Researcher: The target is MazF, the toxin of the bacterial MazE–MazF toxin–antitoxin pair. Where does our 75-residue minibinder sit?

Target sequence: MVLTTLKGNDVILSQITSQAKFDSYSVPLDQADFTSGGLSQSSRIRPNRLFTADEEIIVYRAGHVSEAKLNEALDRLILILRQP

Starting binder: GAGDVLVVPAKKLKEEMKRRRKEAKGKGRELHFYDEDENDADAEYIKELDEEFKEEIISMIKRREKIAFAVVEKQ

Co-folded model of the target and the binder:
């Protein structure tokens, strides 16, 4: 299957924020949600803030989230994409 | 991979998005929405995405391909 919109090095990224801004879509992300690494501040995943980037601009990997948190975030993203 | 939390520099991301917007020919098929001020208007652009493009993204999500999370780092 060929994805007509993404180039070979492109990734889709959902933004994480540490700002305490209310957002009905955002998903909490705390240190307990990481299986490796972490972030120094309590944060939120914003699945309604998507952007495409060339993976070459990534500086480093800060961590990896649990399967449960990953599923929570991805389910929220699908929900947003399927809203009328 | 999916589940990764990646760090991306804000300056390079802004430059990347400017370039992609200039190169875009079809509306509703680009994900280029980053705003340092994190305005709440973000969700509205998703409603304007092409339906076929949305289904392509959903398919990638279900396969856990080329998707991750990002902290955008100033400087």

Modeller: Along the target's strands and neighbouring helices and loops. All structures and binding effects here are computed, and would need confirming by experiment.

Researcher: The first trial makes binder swaps Leu6Met, Asp37Glu and Ile57Pro. Strand residue Leu6 contacts target Ile58 and Arg61, loop residue Asp37 grazes target Lys21, and helical Ile57 meets target Ile12 and Leu81. Upgrade or downgrade?

Modeller: A large predicted downgrade, with no reliable placement of the binder. Proline may disrupt the third helix, though its effect isn't isolated.

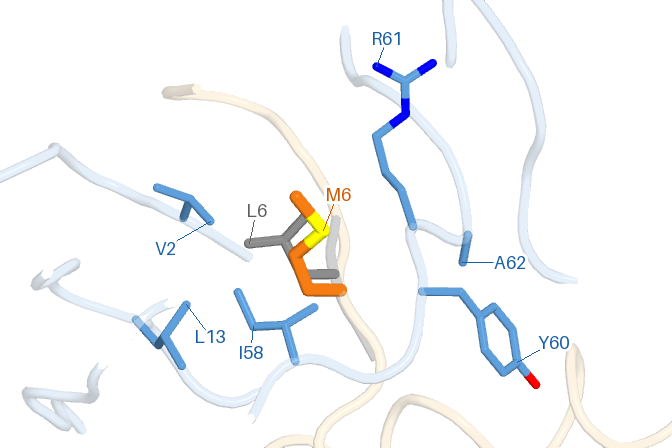
Leu6Met, old side chain gray and new orange, near target Ile58 and Arg61 in blue. In every panel, a dashed line is a polar contact in that particular model; a bond that most other predictions lack is treated as absent in the text.

Researcher: In the binder's second strand, Val71 touches target Ile16 and Leu39, and Val72 target Phe51. How does Val71Ile with Val72Ile compare with the parent sequence, our best so far?

Modeller: It is predicted to bind comparably. Both keep their partners, and Ile72 adds target Gln15, so slightly more bulk seems tolerated.

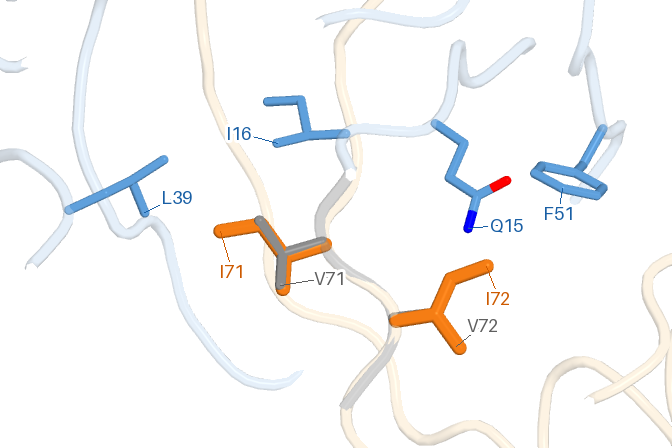
Val71Ile and Val72Ile with target Gln15, Ile16, Leu39 and Phe51.

Researcher: Next come Ala43Pro, Leu49Tyr and Arg64Lys. Helical Ala43 grazes target Asn48. In the loops, Leu49 has no regular partner, while Arg64 engages target Glu67, Leu70 and Asn71. Does binding rise?

Modeller: No, predicted binding falls. Lys64 keeps those partners and Tyr49 reaches target Leu81, but binder Tyr45 loses its hydrogen bond. Proline may distort the second helix.

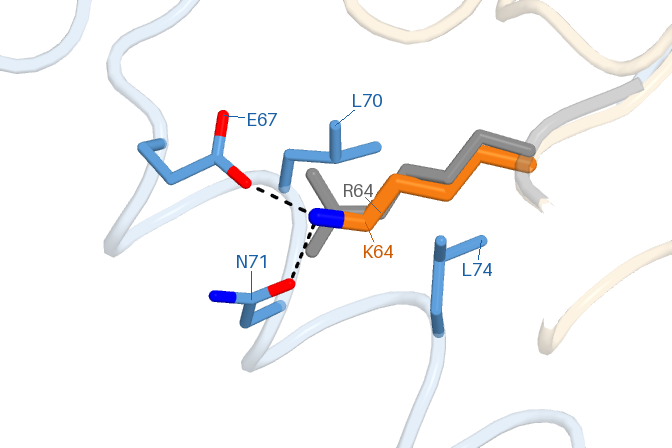
Arg64Lys with target Glu67, Leu70, Asn71 and Leu74.

Researcher: Binder Leu6 lies against target Ile58 and Arg61, and helical Tyr45 hydrogen-bonds to target Leu50's backbone. Do Leu6Phe and Tyr45Trp give better affinity?

Modeller: No, about equal predicted affinity. Phe6 keeps the same neighbours, and Trp45 bonds to target Asn48's backbone instead. The larger rings apparently fit without adding much.

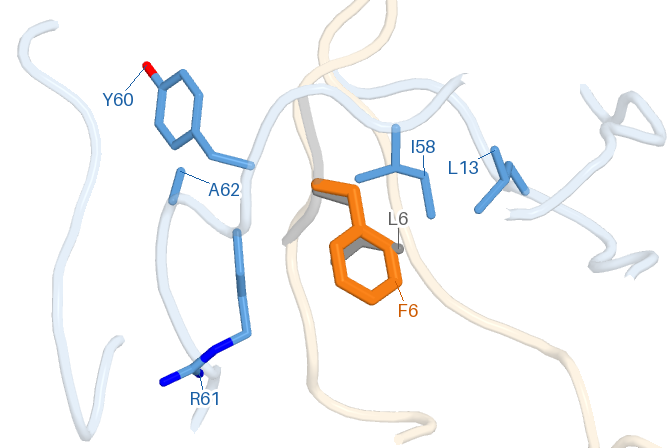
Leu6Phe with target Ile58 and Arg61.

Researcher: Helical Lys12 touches target Ile57, while loop residue Lys66 and strand residue Ala68 pair with the target's backbone along Ile12 to Ser14. Are Lys12Glu, Lys66Pro and Ala68Pro an improvement or a liability?

Modeller: A severe predicted liability. Glu12 loses contact, and the prolines meet the target's N-terminus instead. Proline lacks a backbone NH, which probably undoes the original strand pairing.

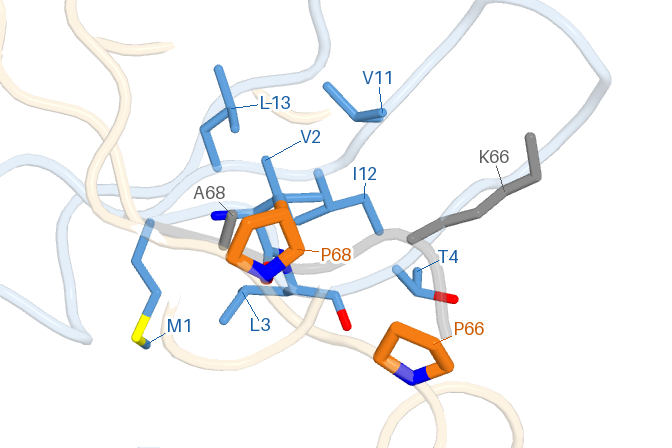
Lys66Pro and Ala68Pro with target Val2, Leu3 and Ile12.

Researcher: Met17Gln changes a first-helix residue without a lasting contact, and Asp42Gln a second-helix residue salt-bridged to target Arg49. Upgrade or downgrade?

Modeller: A predicted upgrade, and both swaps enter the parent sequence. Gln17 hydrogen-bonds to target Thr52's backbone, while Gln42 gives up the bridge. The new amide bond may outweigh that loss, but neither swap is tested alone.

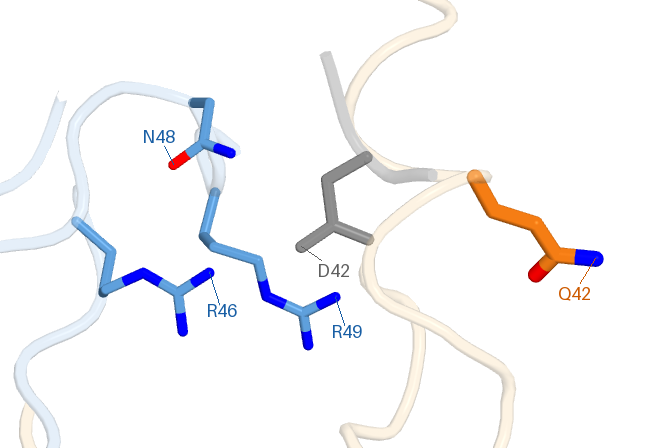
Asp42Gln with target Arg46, Asn48 and Arg49.

Researcher: Helical Arg20 salt-bridges target Asp10, loop residue Leu31 nestles among target Ile12, Leu50 and Phe51, and strand residue Ala70 touches target Leu13. Following Arg20Ser, Leu31Tyr and Ala70Leu, how does binding compare?

Modeller: It is predicted to be far worse. Leu70 adds target Phe51, but the bridge disappears and Tyr31 leaves the hydrophobic patch for target Thr52. Either loss could matter.

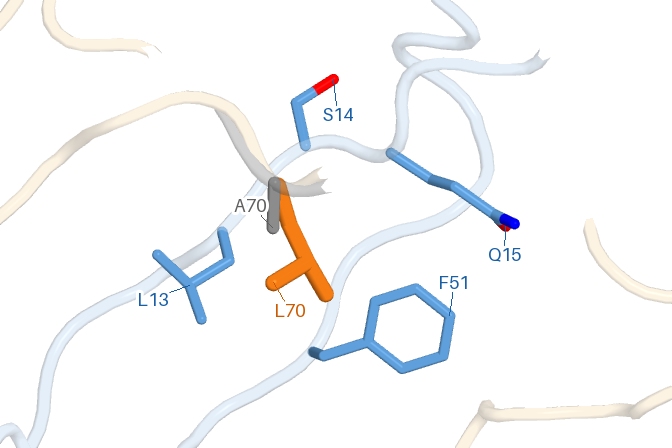
Ala70Leu with target Leu13, Ser14 and Phe51.

Researcher: Strand residue Val5 contacts target Ile16, Phe34 and Leu39. In the binder's third helix, Glu52 has no regular partner, and Ile58 meets target Ile78, Leu81 and Arg82. Does binding rise after Val5Glu, Glu52Tyr and Ile58Phe?

Modeller: No, predicted binding falls sharply, and the bound arrangement becomes uncertain. Burying glutamate's charge among hydrophobic residues is a plausible cause.

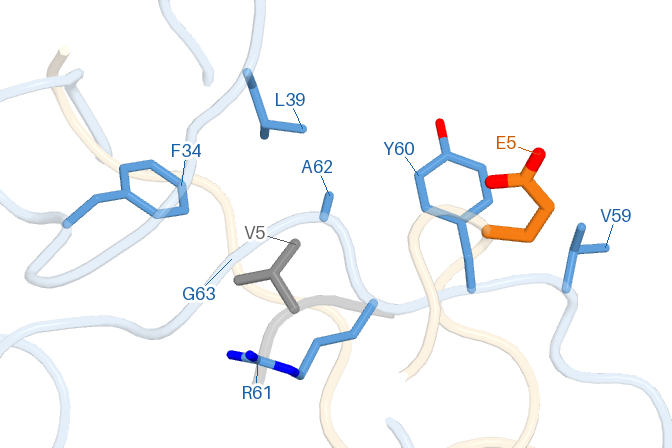
Val5Glu, laid onto the earlier design's pose, with target Phe34 and Leu39.

Researcher: Helical Glu16 and Lys54 touch target Asp54 and Leu81 respectively, and Ala68 pairs with the target's strand. Do Glu16Val, Lys54Leu and Ala68Leu give better affinity?

Modeller: No, much poorer predicted affinity. Val16 loses a hydrogen bond to target Asp54, while Leu54 keeps its contact. Leu68 stays paired and presses against target Val11 and Leu13, possibly crowding the strands.

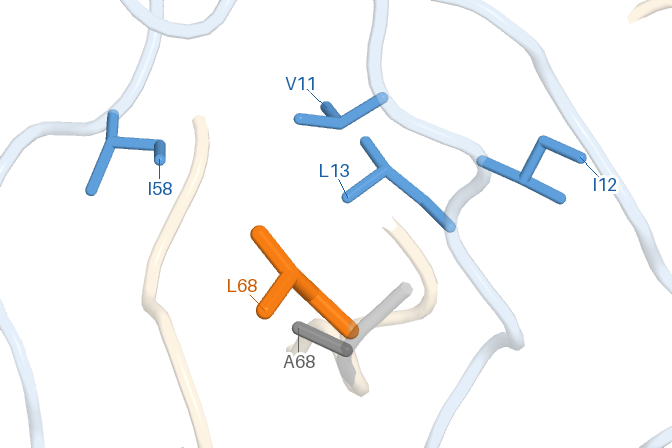
Ala68Leu with target Val11, Ile12 and Leu13.

Researcher: Strand residue Pro9 rests on target Val59, and loop residue Glu36 hydrogen-bonds to target Gln19. Do Pro9Ser and Glu36Lys improve binding, or are they a liability?

Modeller: Neither; they are predicted to be neutral. Ser9 makes a backbone bond to target Ile57, while Lys36 merely brushes target Arg49. Gains and losses may cancel.

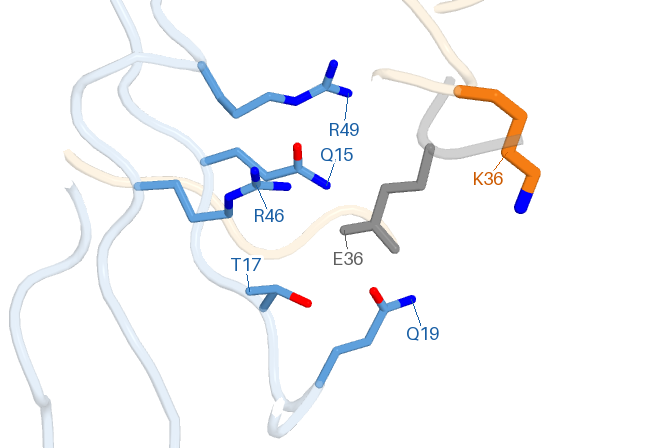
Glu36Lys with target Gln19, Arg46 and Arg49.

Researcher: Now Gln17Met, Leu31Ile and Ile46Phe. Gln17 bonds to target Thr52, Leu31 occupies its hydrophobic patch, and helical Ile46 touches target Asn48 and Ile80. Upgrade or downgrade?

Modeller: A predicted downgrade. Ile31 keeps the patch and Phe46 adds target Leu50 and Leu81, but methionine cannot replace glutamine's hydrogen bond. That fits a useful role for Gln17 without proving it.

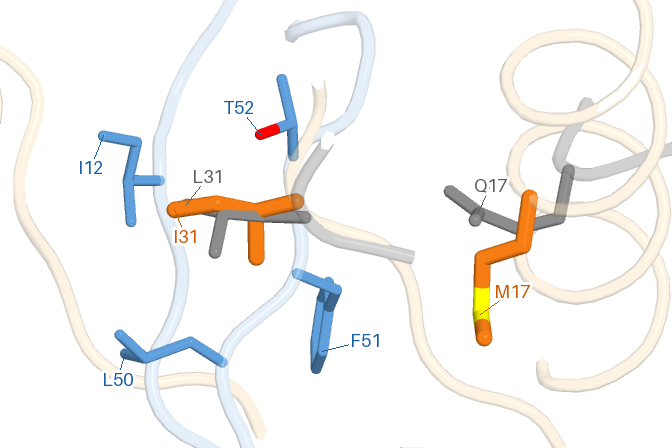
Leu31Ile and Gln17Met with target Ile12, Leu50, Phe51 and Thr52.

Researcher: Strand residue Val7 pairs with target Val59 and Tyr60, Arg20 bridges to target Asp10, and Ala70 touches target Leu13. How does the binder compare after Val7Phe, Arg20Asp and Ala70Ser?

Modeller: Its modelled binding is far worse. Phe7 adds target Ala62 and Ser70 keeps its contacts, but Asp20 probably repels target Asp10. Binder Gln17 and Leu31 also lose their bonds to target Thr52.

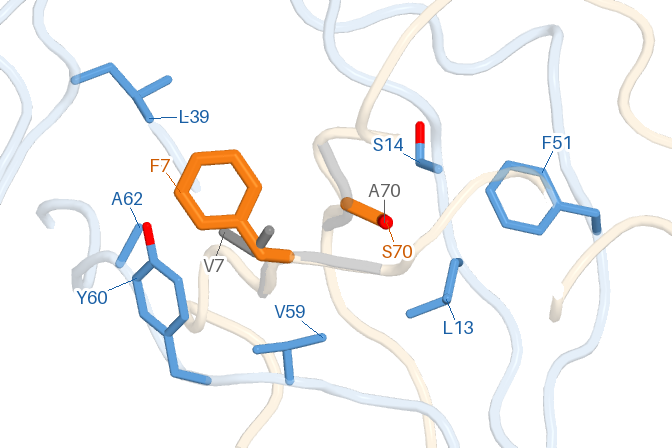
Val7Phe and Ala70Ser with target Leu13, Tyr60 and Ala62.

Researcher: Binder Val7 also leans on target Tyr60, and Leu31 on target Ile12, Leu50 and Phe51. Does binding rise with Val7Leu and Leu31Val?

Modeller: No, it is predicted to fall steeply. The shorter Val31 loses target Ile12 and Phe51. Leu7, like phenylalanine, reaches target Ala62 while binder Val8 loses target Ile58. Size may matter at both positions.

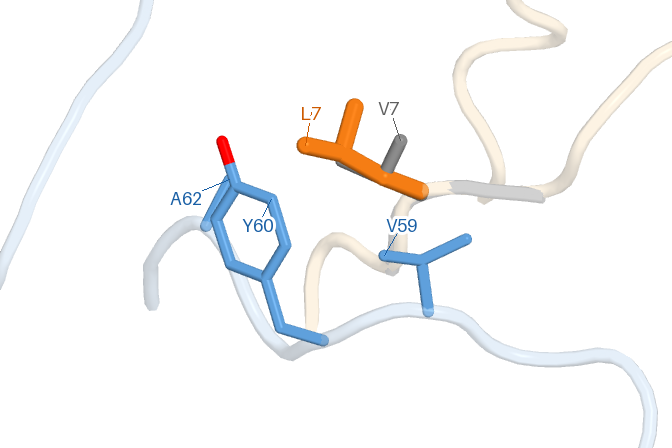
Val7Leu with target Val59, Tyr60 and Ala62.

Researcher: In the binder's helices, Glu16 lies near target Asp10 and Asp54, Asn39 grazes target Arg49, and Ile46 touches target Asn48 and Ile80. Do Glu16Asp, Asn39Asp and Ile46Leu give better affinity?

Modeller: Yes, better predicted affinity, and all three join the parent sequence. Asp39 salt-bridges target Lys21, Arg46 and Arg49, the shorter Asp16 no longer approaches target Asp10, and Leu46 loses target Ile80. Better charge matching is the likely reason, though no swap is isolated.

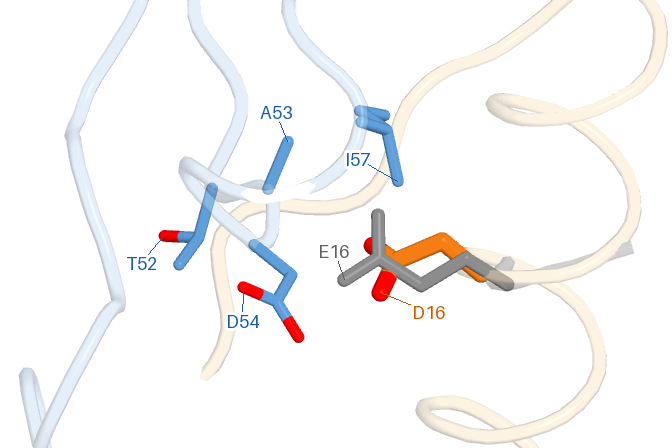
Glu16Asp with target Ala53 and Asp54.

Researcher: Helical Lys62 touches target Ile78 near the like-charged target Arg82, and strand residue Ile67 meets target Ile12. Are Lys62Glu and Ile67Val an improvement or a liability?

Modeller: Neither; the prediction is neutral. Val67 keeps its contact and Glu62 bridges to target Arg82, but binder Glu55 loses its own bridge there. Other bridges also go, perhaps offsetting the gain.

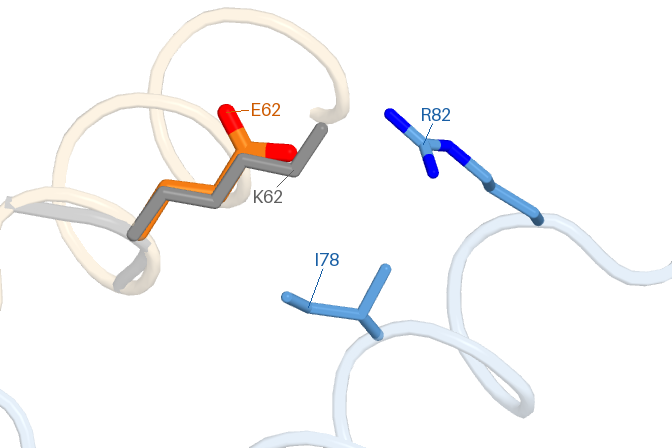
Lys62Glu with target Ile78 and Arg82.

Researcher: In the binder's third helix, Lys54 skims target Leu81 and Gln83, and Glu56 contacts target Leu3. Is Lys54Ile with Glu56Pro an upgrade or a downgrade?

Modeller: A predicted downgrade. Ile54 settles against target Leu81, but binder Ile57 loses that contact and Pro56 hardly reaches target Leu3. Proline probably disturbs the helix.

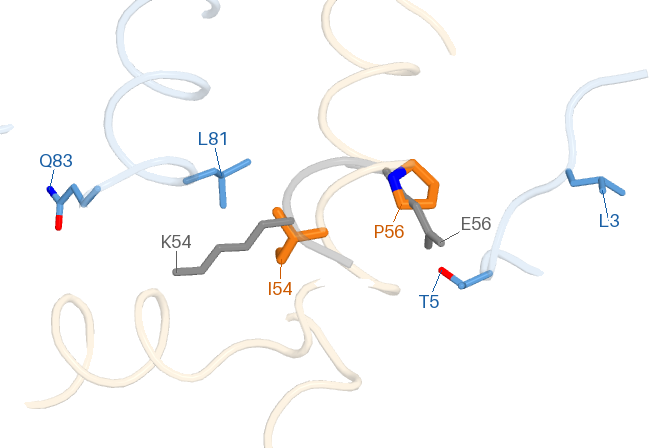
Lys54Ile and Glu56Pro with target Leu3, Leu81 and Gln83.

Researcher: Which design comes out best overall?

Modeller: The one carrying Glu16Asp, Met17Gln, Asn39Asp, Asp42Gln and Ile46Leu. It is predicted to bind better than the start, with a confidently modelled interface.

Final binder: GAGDVLVVPAKKLKEDQKRRRKEAKGKGRELHFYDEDEDDAQAEYLKELDEEFKEEIISMIKRREKIAFAVVEKQ

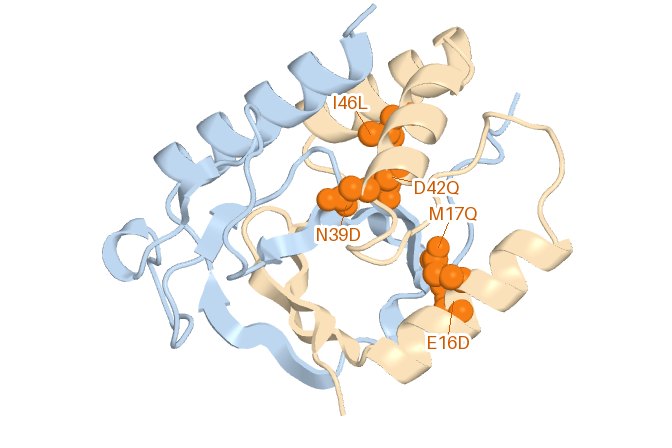
The final complex, target pale blue and binder pale orange, with changed side chains as orange spheres.

Researcher: What does this target want from a binder?

Modeller: The predictions favor two binder strands paired with the target's backbone, with compact Val5 and Val7 and small Ala68 and Ala70. They favor hydrophobic binder side chains at Leu31, against target Ile12, Leu50 and Phe51, and at Ile57, Ile58 and Ile61, along the target's last helix.

Among polar groups, they favor an amide at binder position 17 for target Thr52's backbone, a positive charge at 20 for target Asp10, and an acid at 39 for target Lys21, Arg46 and Arg49.

They disfavor proline within the binder's helices or second strand, charge at position 5, extra bulk at 7, 68 or 70, and a shorter or aromatic residue at 31. Because the swaps come in groups, each preference remains an inference.